Engineer: The target is a CRM domain-containing protein from Nitrosomonadales, possibly just one domain of it.

Target: MNSKAIAYLRSLAHTLNPVVRIGNKGLSASVITEIDLNLNAHELIKIKIQNNDRSVRESMLIEICGALQATAVHHIGLQIIVYRQASEPKIVIPK

Starting minibinder: SEAAVELLRRWTARVVNAFREKARELREEARRSGSEEDLRRYRRFARYARRRIRQSRERLRRAEEALRRQ

Predicted structure:
Amino acid sequence: MNSKAIAYLRSLAHTLNPVVRIGNKGLSASVITEIDLNLNAHELIKIKIQNNDRSVRESMLIEICGALQATAVHHIGLQIIVYRQASEPKIVIPK
Amino acid sequence: SEAAVELLRRWTARVVNAFREKARELREEARRSGSEEDLRRYRRFARYARRRIRQSRERLRRAEEALRRQ
């Protein structure tokens, strides 16, 4: 996905509320399954990671995107934004 | 079930590939820049990735063993 598409998705994500929270137990199979369901439902989602270490949050973002074949859109503060087109696409990304 | 084990295989393979690709990227950036910050970033990620890959593979191994006992 090109940088223009990422910037567009980032602008759409600005008003989102987190739909998943990752606490001290970290990234479990049940959390990954919950993220998968939310990507199917909404395509573009915000996740709050309750870990103050930016390196750990960045690593979790990479793991989530790898496991679910999702795109990393943004990492700001304790929030990450991920995108995956659903089988019935809802978001149209301009060229 | 077989479906659950196959899902775990796919997730495990995808995570291993993603982590290996990112680790190569960070290592090359650190080599190219010579920067201590880039080296620390690579080492932190490599440590995290190694631990998570081990955990993911162990989870898959246990699921596969449970399926065989049926």
């Amino acid at each position: 996905m090109n940088s223009k598409a990422i910037a567009y998705l980032r602008s759409l994500a600005h008003t989102l509320n987190p739909v998943v929270r990752i606490g001290n137990k970290g990234l479990s199979a049940s959390v990954i399954t919950e993220i998968d369901l939310n990507l199917n439902a909404h395509e573009l989602i915000k996740i709050k990671i309750q870990n103050n270490d930016r390196s750990v949050r960045e690593s979790m973002l990479i793991e989530i995107c790898g496991a679910l074949q999702a795109t990393a859109v943004h990492h700001i503060g304790l929030q990450i934004i991920v995108y995956r087109q659903a089988s019935e696409p809802k978001i149209v990304i301009p060229k | 079930s077989e479906a659950a084990v196959e899902l775990l295989r796919r997730w495990t393979a995808r995570v291993v590939n993603a982590f290996r690709e990112k680790a190569r990227e960070l290592r090359e950036e650190a080599r190219r820049s010579g920067s201590e910050e880039d080296l620390r970033r690579y080492r932190r990620f490599a440590r995290y990735a190694r631990r998570r890959i081990r955990q993911s593979r162990e989870r898959l191994r246990r699921a596969e063993e449970a399926l065989r006992r049926q």

Where is the site?

Analyst: It is mostly helical, including target I32, T33, S55, S59, I62, E63, A67 and L68, with L27 and Q69 in loops. Both binder helices meet it. All structures and binding effects here are computed, not measured.

Engineer: Each step edits the template, the best binder so far. How would W11L change the interaction?

Analyst: It is predicted to weaken it greatly. W11, in the first helix, lies against target I32, T33 and L68. With leucine, no reliable complex emerges, perhaps because it covers too little of that largely nonpolar patch.

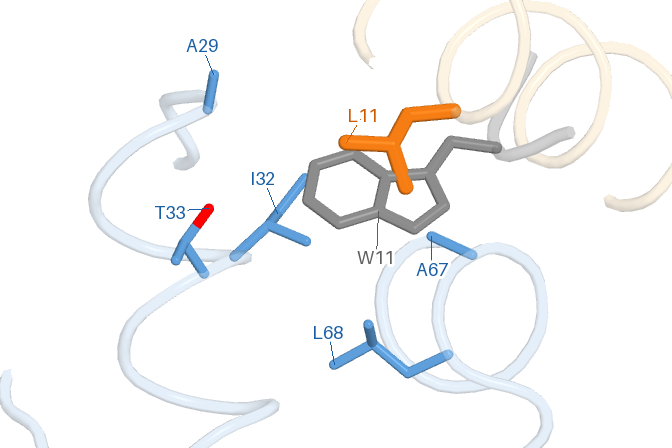
W11L near target I32, T33 and L68, with the old side chain gray, the new one orange and target residues blue. The close-ups each come from a single predicted structure, whose polar contacts are dashed; the text counts only contacts that most of the models share.

Engineer: Is binding preserved in R44Q?

Analyst: No, predicted binding drops. R44, in the second helix, hydrogen-bonds to target S55. The shorter, neutral glutamine loses that contact, and a new bond from binder R14 to the target's A67 backbone apparently cannot compensate.

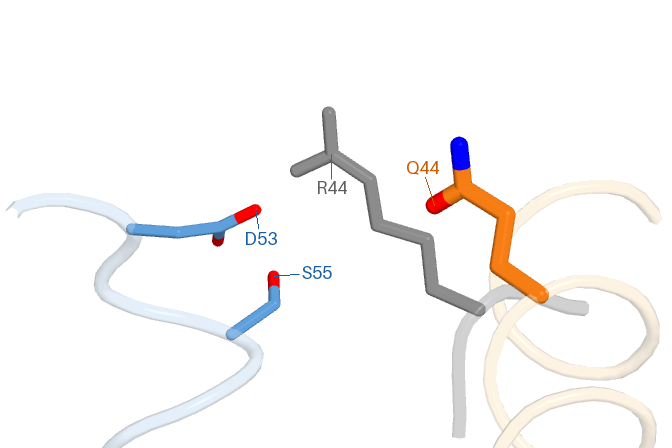
R44Q beside target D53 and S55.

Engineer: Is F19R beneficial, detrimental or neutral?

Analyst: Strongly detrimental in the prediction. F19, in the first helix, rests against target I62 and E63. Arginine might seem a partner for that glutamate, but the placement becomes uncertain, suggesting that nonpolar packing matters more here.

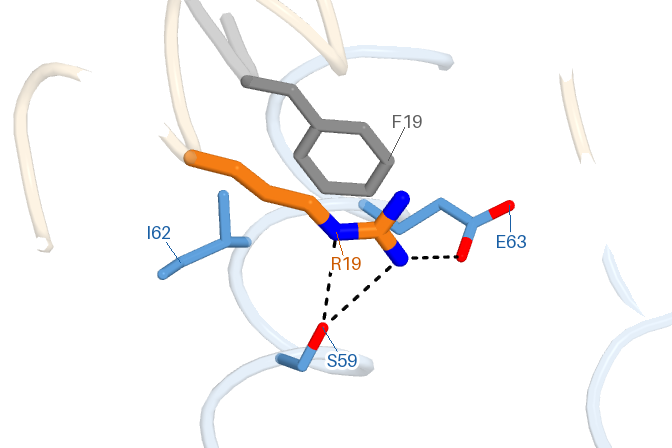
F19R beside target S59, I62 and E63.

Engineer: Would W11F outcompete the template?

Analyst: No, it is expected to lose. Phenylalanine keeps target I32 and touches A67, but gives up T33 and L68. Binder R14 also loses its contact with target A67 and its hydrogen bond to Q69. An aromatic ring seems to serve better than leucine, though this one falls short of tryptophan.

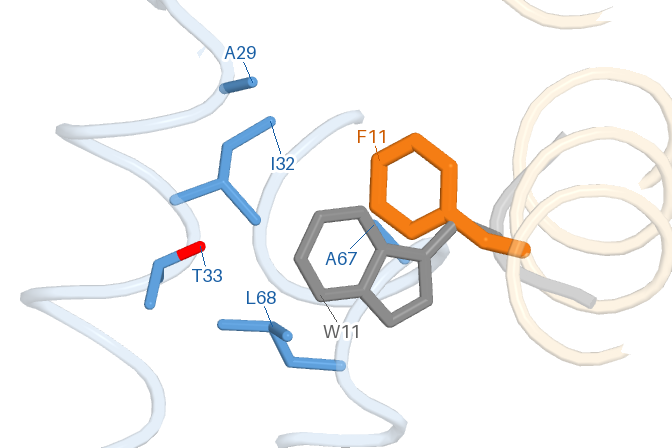
W11F among target I32, T33, A67 and L68.

Engineer: True or false: R52Y weakens binding.

Analyst: True, and by a wide predicted margin. R52, in the second helix, forms a salt bridge with target E63 and a hydrogen bond to the L27 backbone. Tyrosine lacks the positive charge, which may be why no dependable binding arrangement appears.

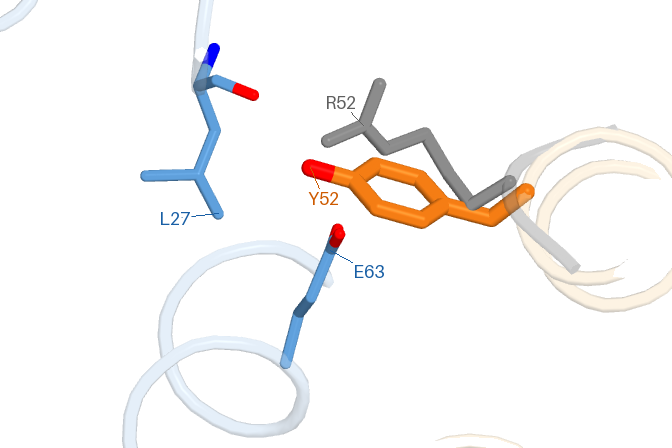
R52Y laid onto the earlier design's pose, near target L27 and E63.

Engineer: What would V15N do to the interaction?

Analyst: It would weaken it sharply, by prediction. V15, in the first helix, sits against target E63 and A67, while the variant has no clear docking position. Burying a polar amide is probably costly, and asparagine is also a poor helix former.

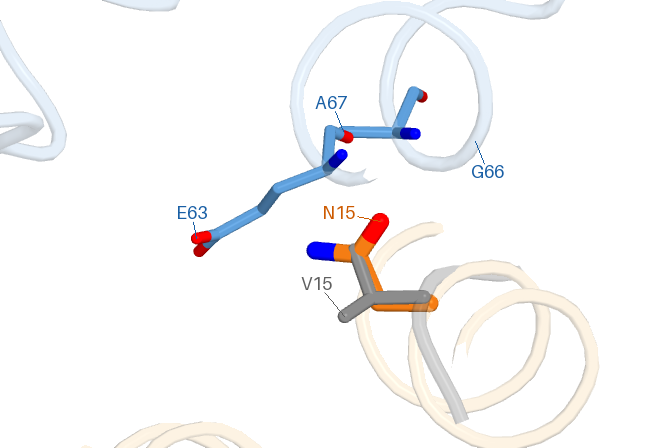
V15N laid onto the earlier design's pose, near target E63, G66 and A67.

Engineer: Does binding survive L8M?

Analyst: It survives and improves in the model, so M8 joins the template. Neither leucine nor methionine at this first-helix position keeps hold of the target, so contacts don't explain the gain.

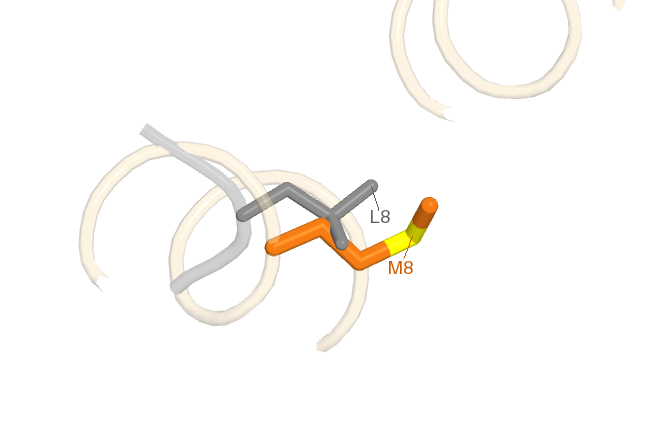
L8M, with no target residue close enough to draw.

Engineer: Which label fits L67A: beneficial, detrimental or neutral?

Analyst: Detrimental, as computed. Binder position 67, near the second helix's end, is off the interface with either residue. Binder R44 regains its hydrogen bond to target S55, yet the design fares worse. Leucine might help hold the helices together.

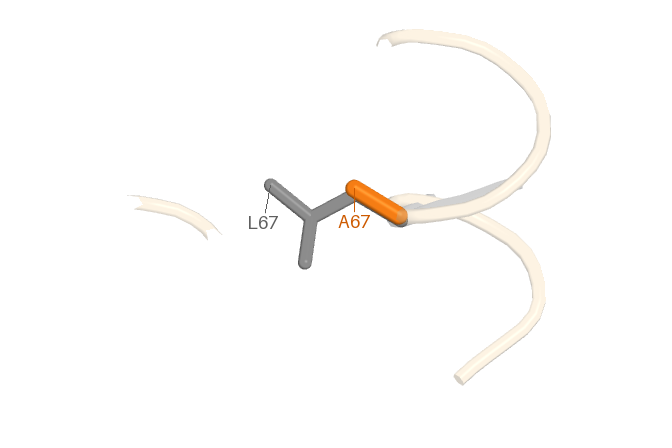
L67A, with no target residue within drawing range.

Engineer: With M8 in place, would R52Y beat the template?

Analyst: No, it is predicted to lose badly. Here R52 lies against target L27 as well as bonding to its backbone and pairing with E63. Tyrosine again leaves the complex unresolved, so those polar links look important in both backgrounds.

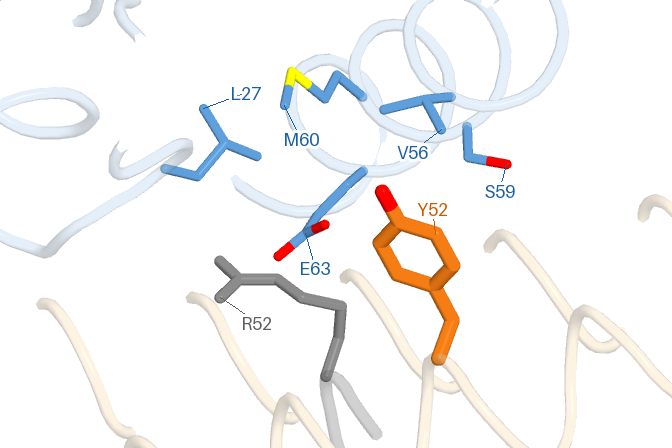
R52Y amid target L27, V56, S59, M60 and E63.

Engineer: True or false: A3E makes a weaker binder.

Analyst: False, predicted binding strengthens, and the template now carries A3E/L8M. Neither residue engages the target. Glutamate near a helix's amino terminus can favor the helix dipole, so the benefit may be indirect.

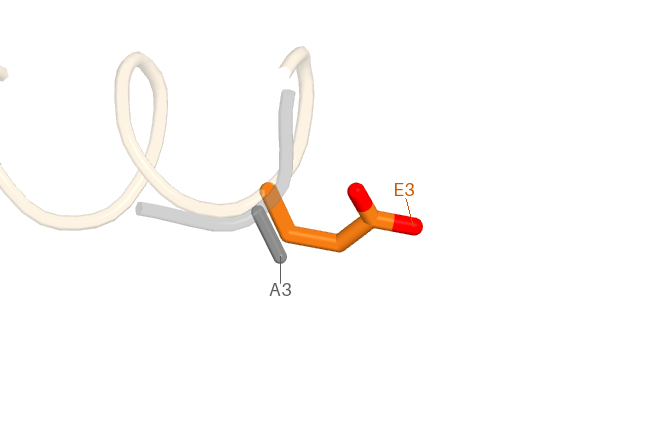
A3E, with no target residue near enough to show.

Engineer: How would R44S affect the interaction?

Analyst: The prediction is a large weakening. In this template R44 only grazes target S55, as does serine, so contacts don't account for it. Since glutamine also loses, arginine's charge or length may matter.

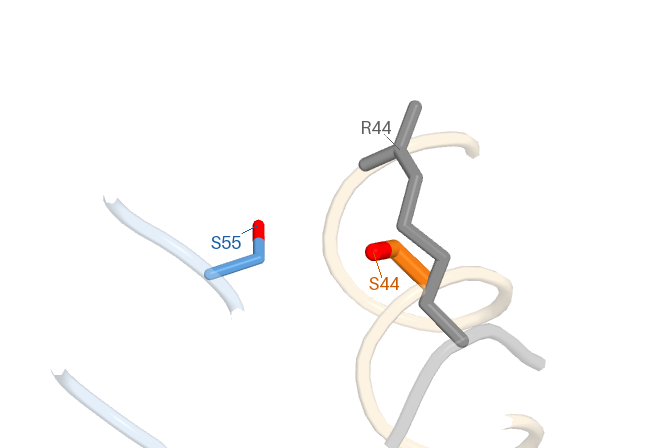
R44S beside target S55.

Engineer: Is binding preserved in W11Y?

Analyst: Yes, predicted binding is essentially unchanged, and the template keeps W11. Like phenylalanine, tyrosine meets target I32 and A67 while giving up T33 and L68. It also hydrogen-bonds to target E63, which plausibly offsets the lost packing.

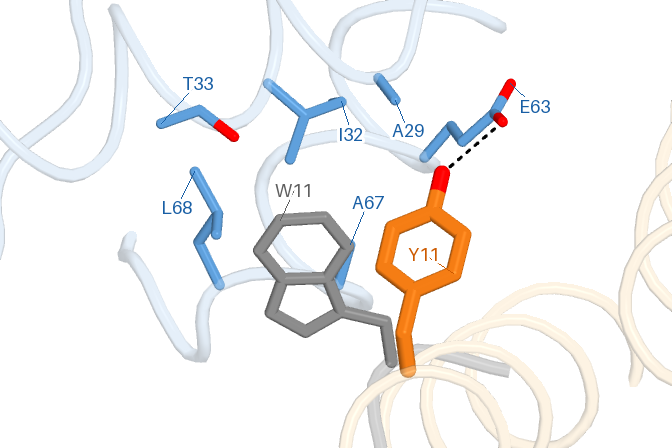
W11Y among target I32, T33, E63, A67 and L68.

Engineer: On the A3E/L8M template, is W11L beneficial, detrimental or neutral?

Analyst: Heavily detrimental in the model. Tryptophan still covers target I32, T33 and L68, and leucine again yields no trustworthy complex. The gains elsewhere don't appear to replace the ring.

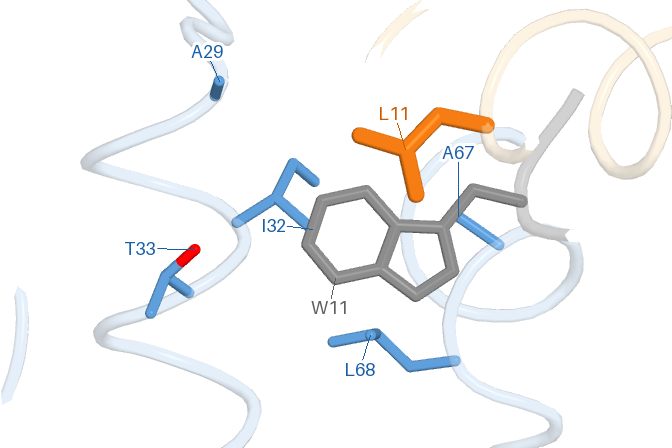
W11L near target A29, I32, T33, A67 and L68.

Engineer: Would R57L outcompete the template?

Analyst: No, it is expected to fall far behind. Neither residue at this second-helix position has a lasting contact with the target, so the interface offers no explanation.

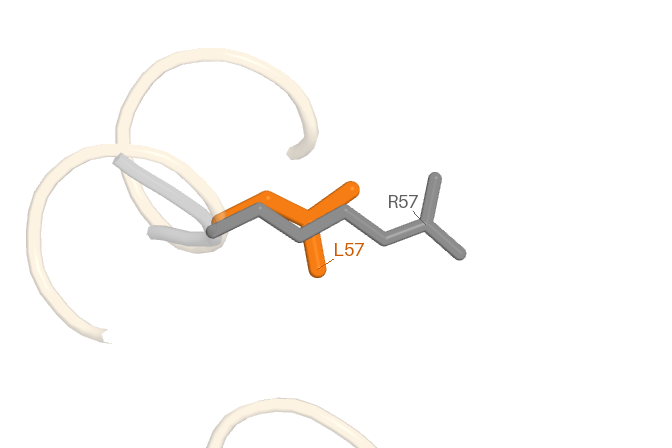
R57L, with no target residue close enough to show.

Engineer: True or false: A18Y weakens binding.

Analyst: True, predicted binding falls steeply. A18, in the first helix, just brushes target I62 and G66. With tyrosine the binder finds no convincing placement, probably because the ring is too bulky for the gap.

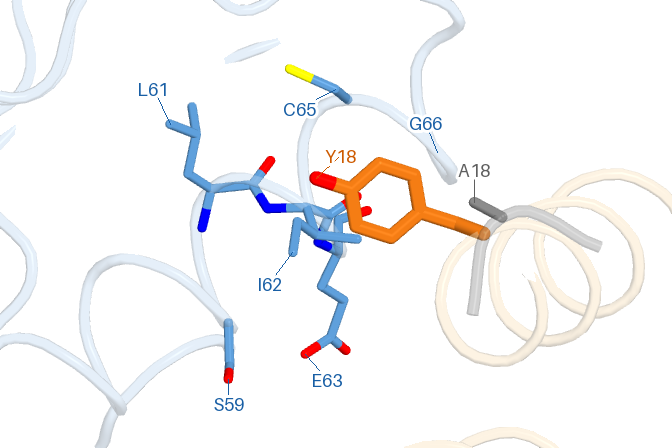
A18Y laid onto the earlier design's pose, near target I62, C65 and G66.

Engineer: How would R62E change the interaction?

Analyst: It is predicted to strengthen it, so E62 enters the template. Binder position 62 stays clear of the target before and after. Glutamate might ease repulsion along the arginine-rich second helix, though contacts cannot confirm that.

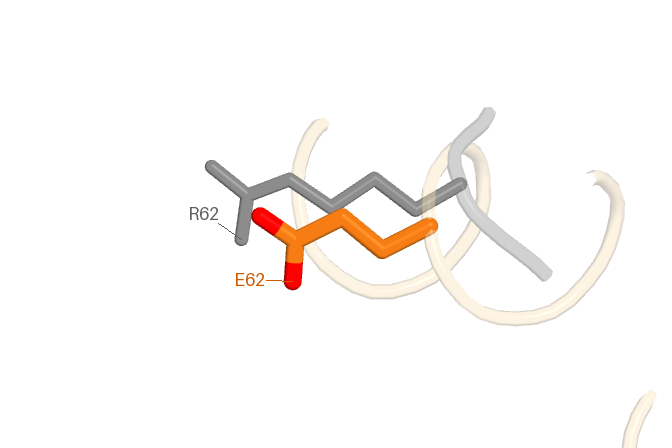
R62E, with no target residue in drawing range.

Engineer: Does binding hold up in Q55E?

Analyst: Yes, it hardly shifts in the prediction, and the template keeps Q55. Neither side chain at this second-helix position engages the target, and their similar shapes may make the swap easy to tolerate.

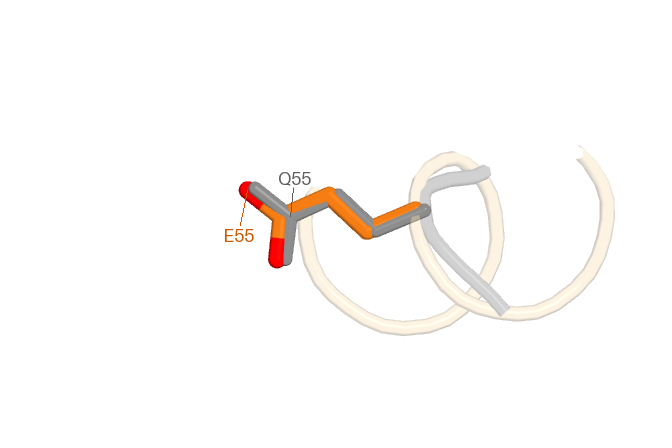
Q55E, with no target residue near enough to draw.

Engineer: Which design comes out best overall?

Analyst: A3E/L8M/R62E, which is predicted to bind far better than the start, with a confidently modelled interface. All its edits lie outside the contact surface.

Final sequence: SEEAVELMRRWTARVVNAFREKARELREEARRSGSEEDLRRYRRFARYARRRIRQSRERLREAEEALRRQ

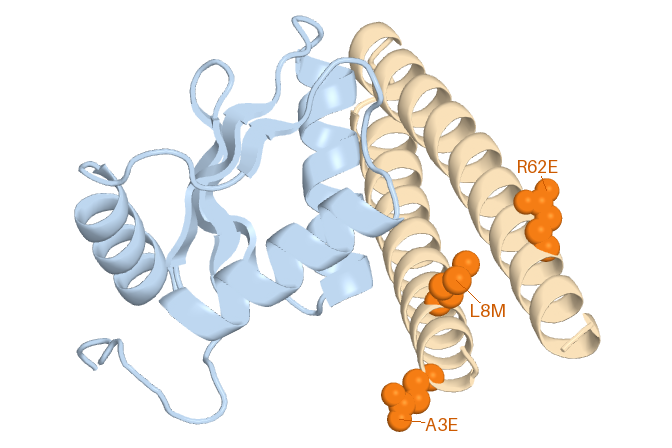
The whole final complex, with the target pale blue, the binder pale orange and side chains that differ from the start as orange spheres.

Engineer: So what does this target want from a binder?

Analyst: The predictions favor a large aromatic at binder position 11, either tryptophan over target I32, T33, A67 and L68, or tyrosine bonding to E63. They favor nonpolar V15 and F19 against the target's I62 to A67 stretch, a small residue at 18, and R52 linking target E63 to the L27 backbone.

Binder R14 bonds to target Q69, K22 meets I62, F45 meets S59 and I62, and Y48 bonds to E63, though no edit tests these positions. Beyond that core, the predictions favor binder E3, M8 and E62, along with keeping R44, R57 and L67. They argue against leucine or phenylalanine at 11, asparagine at 15, bulk at 18, arginine at 19 and tyrosine at 52.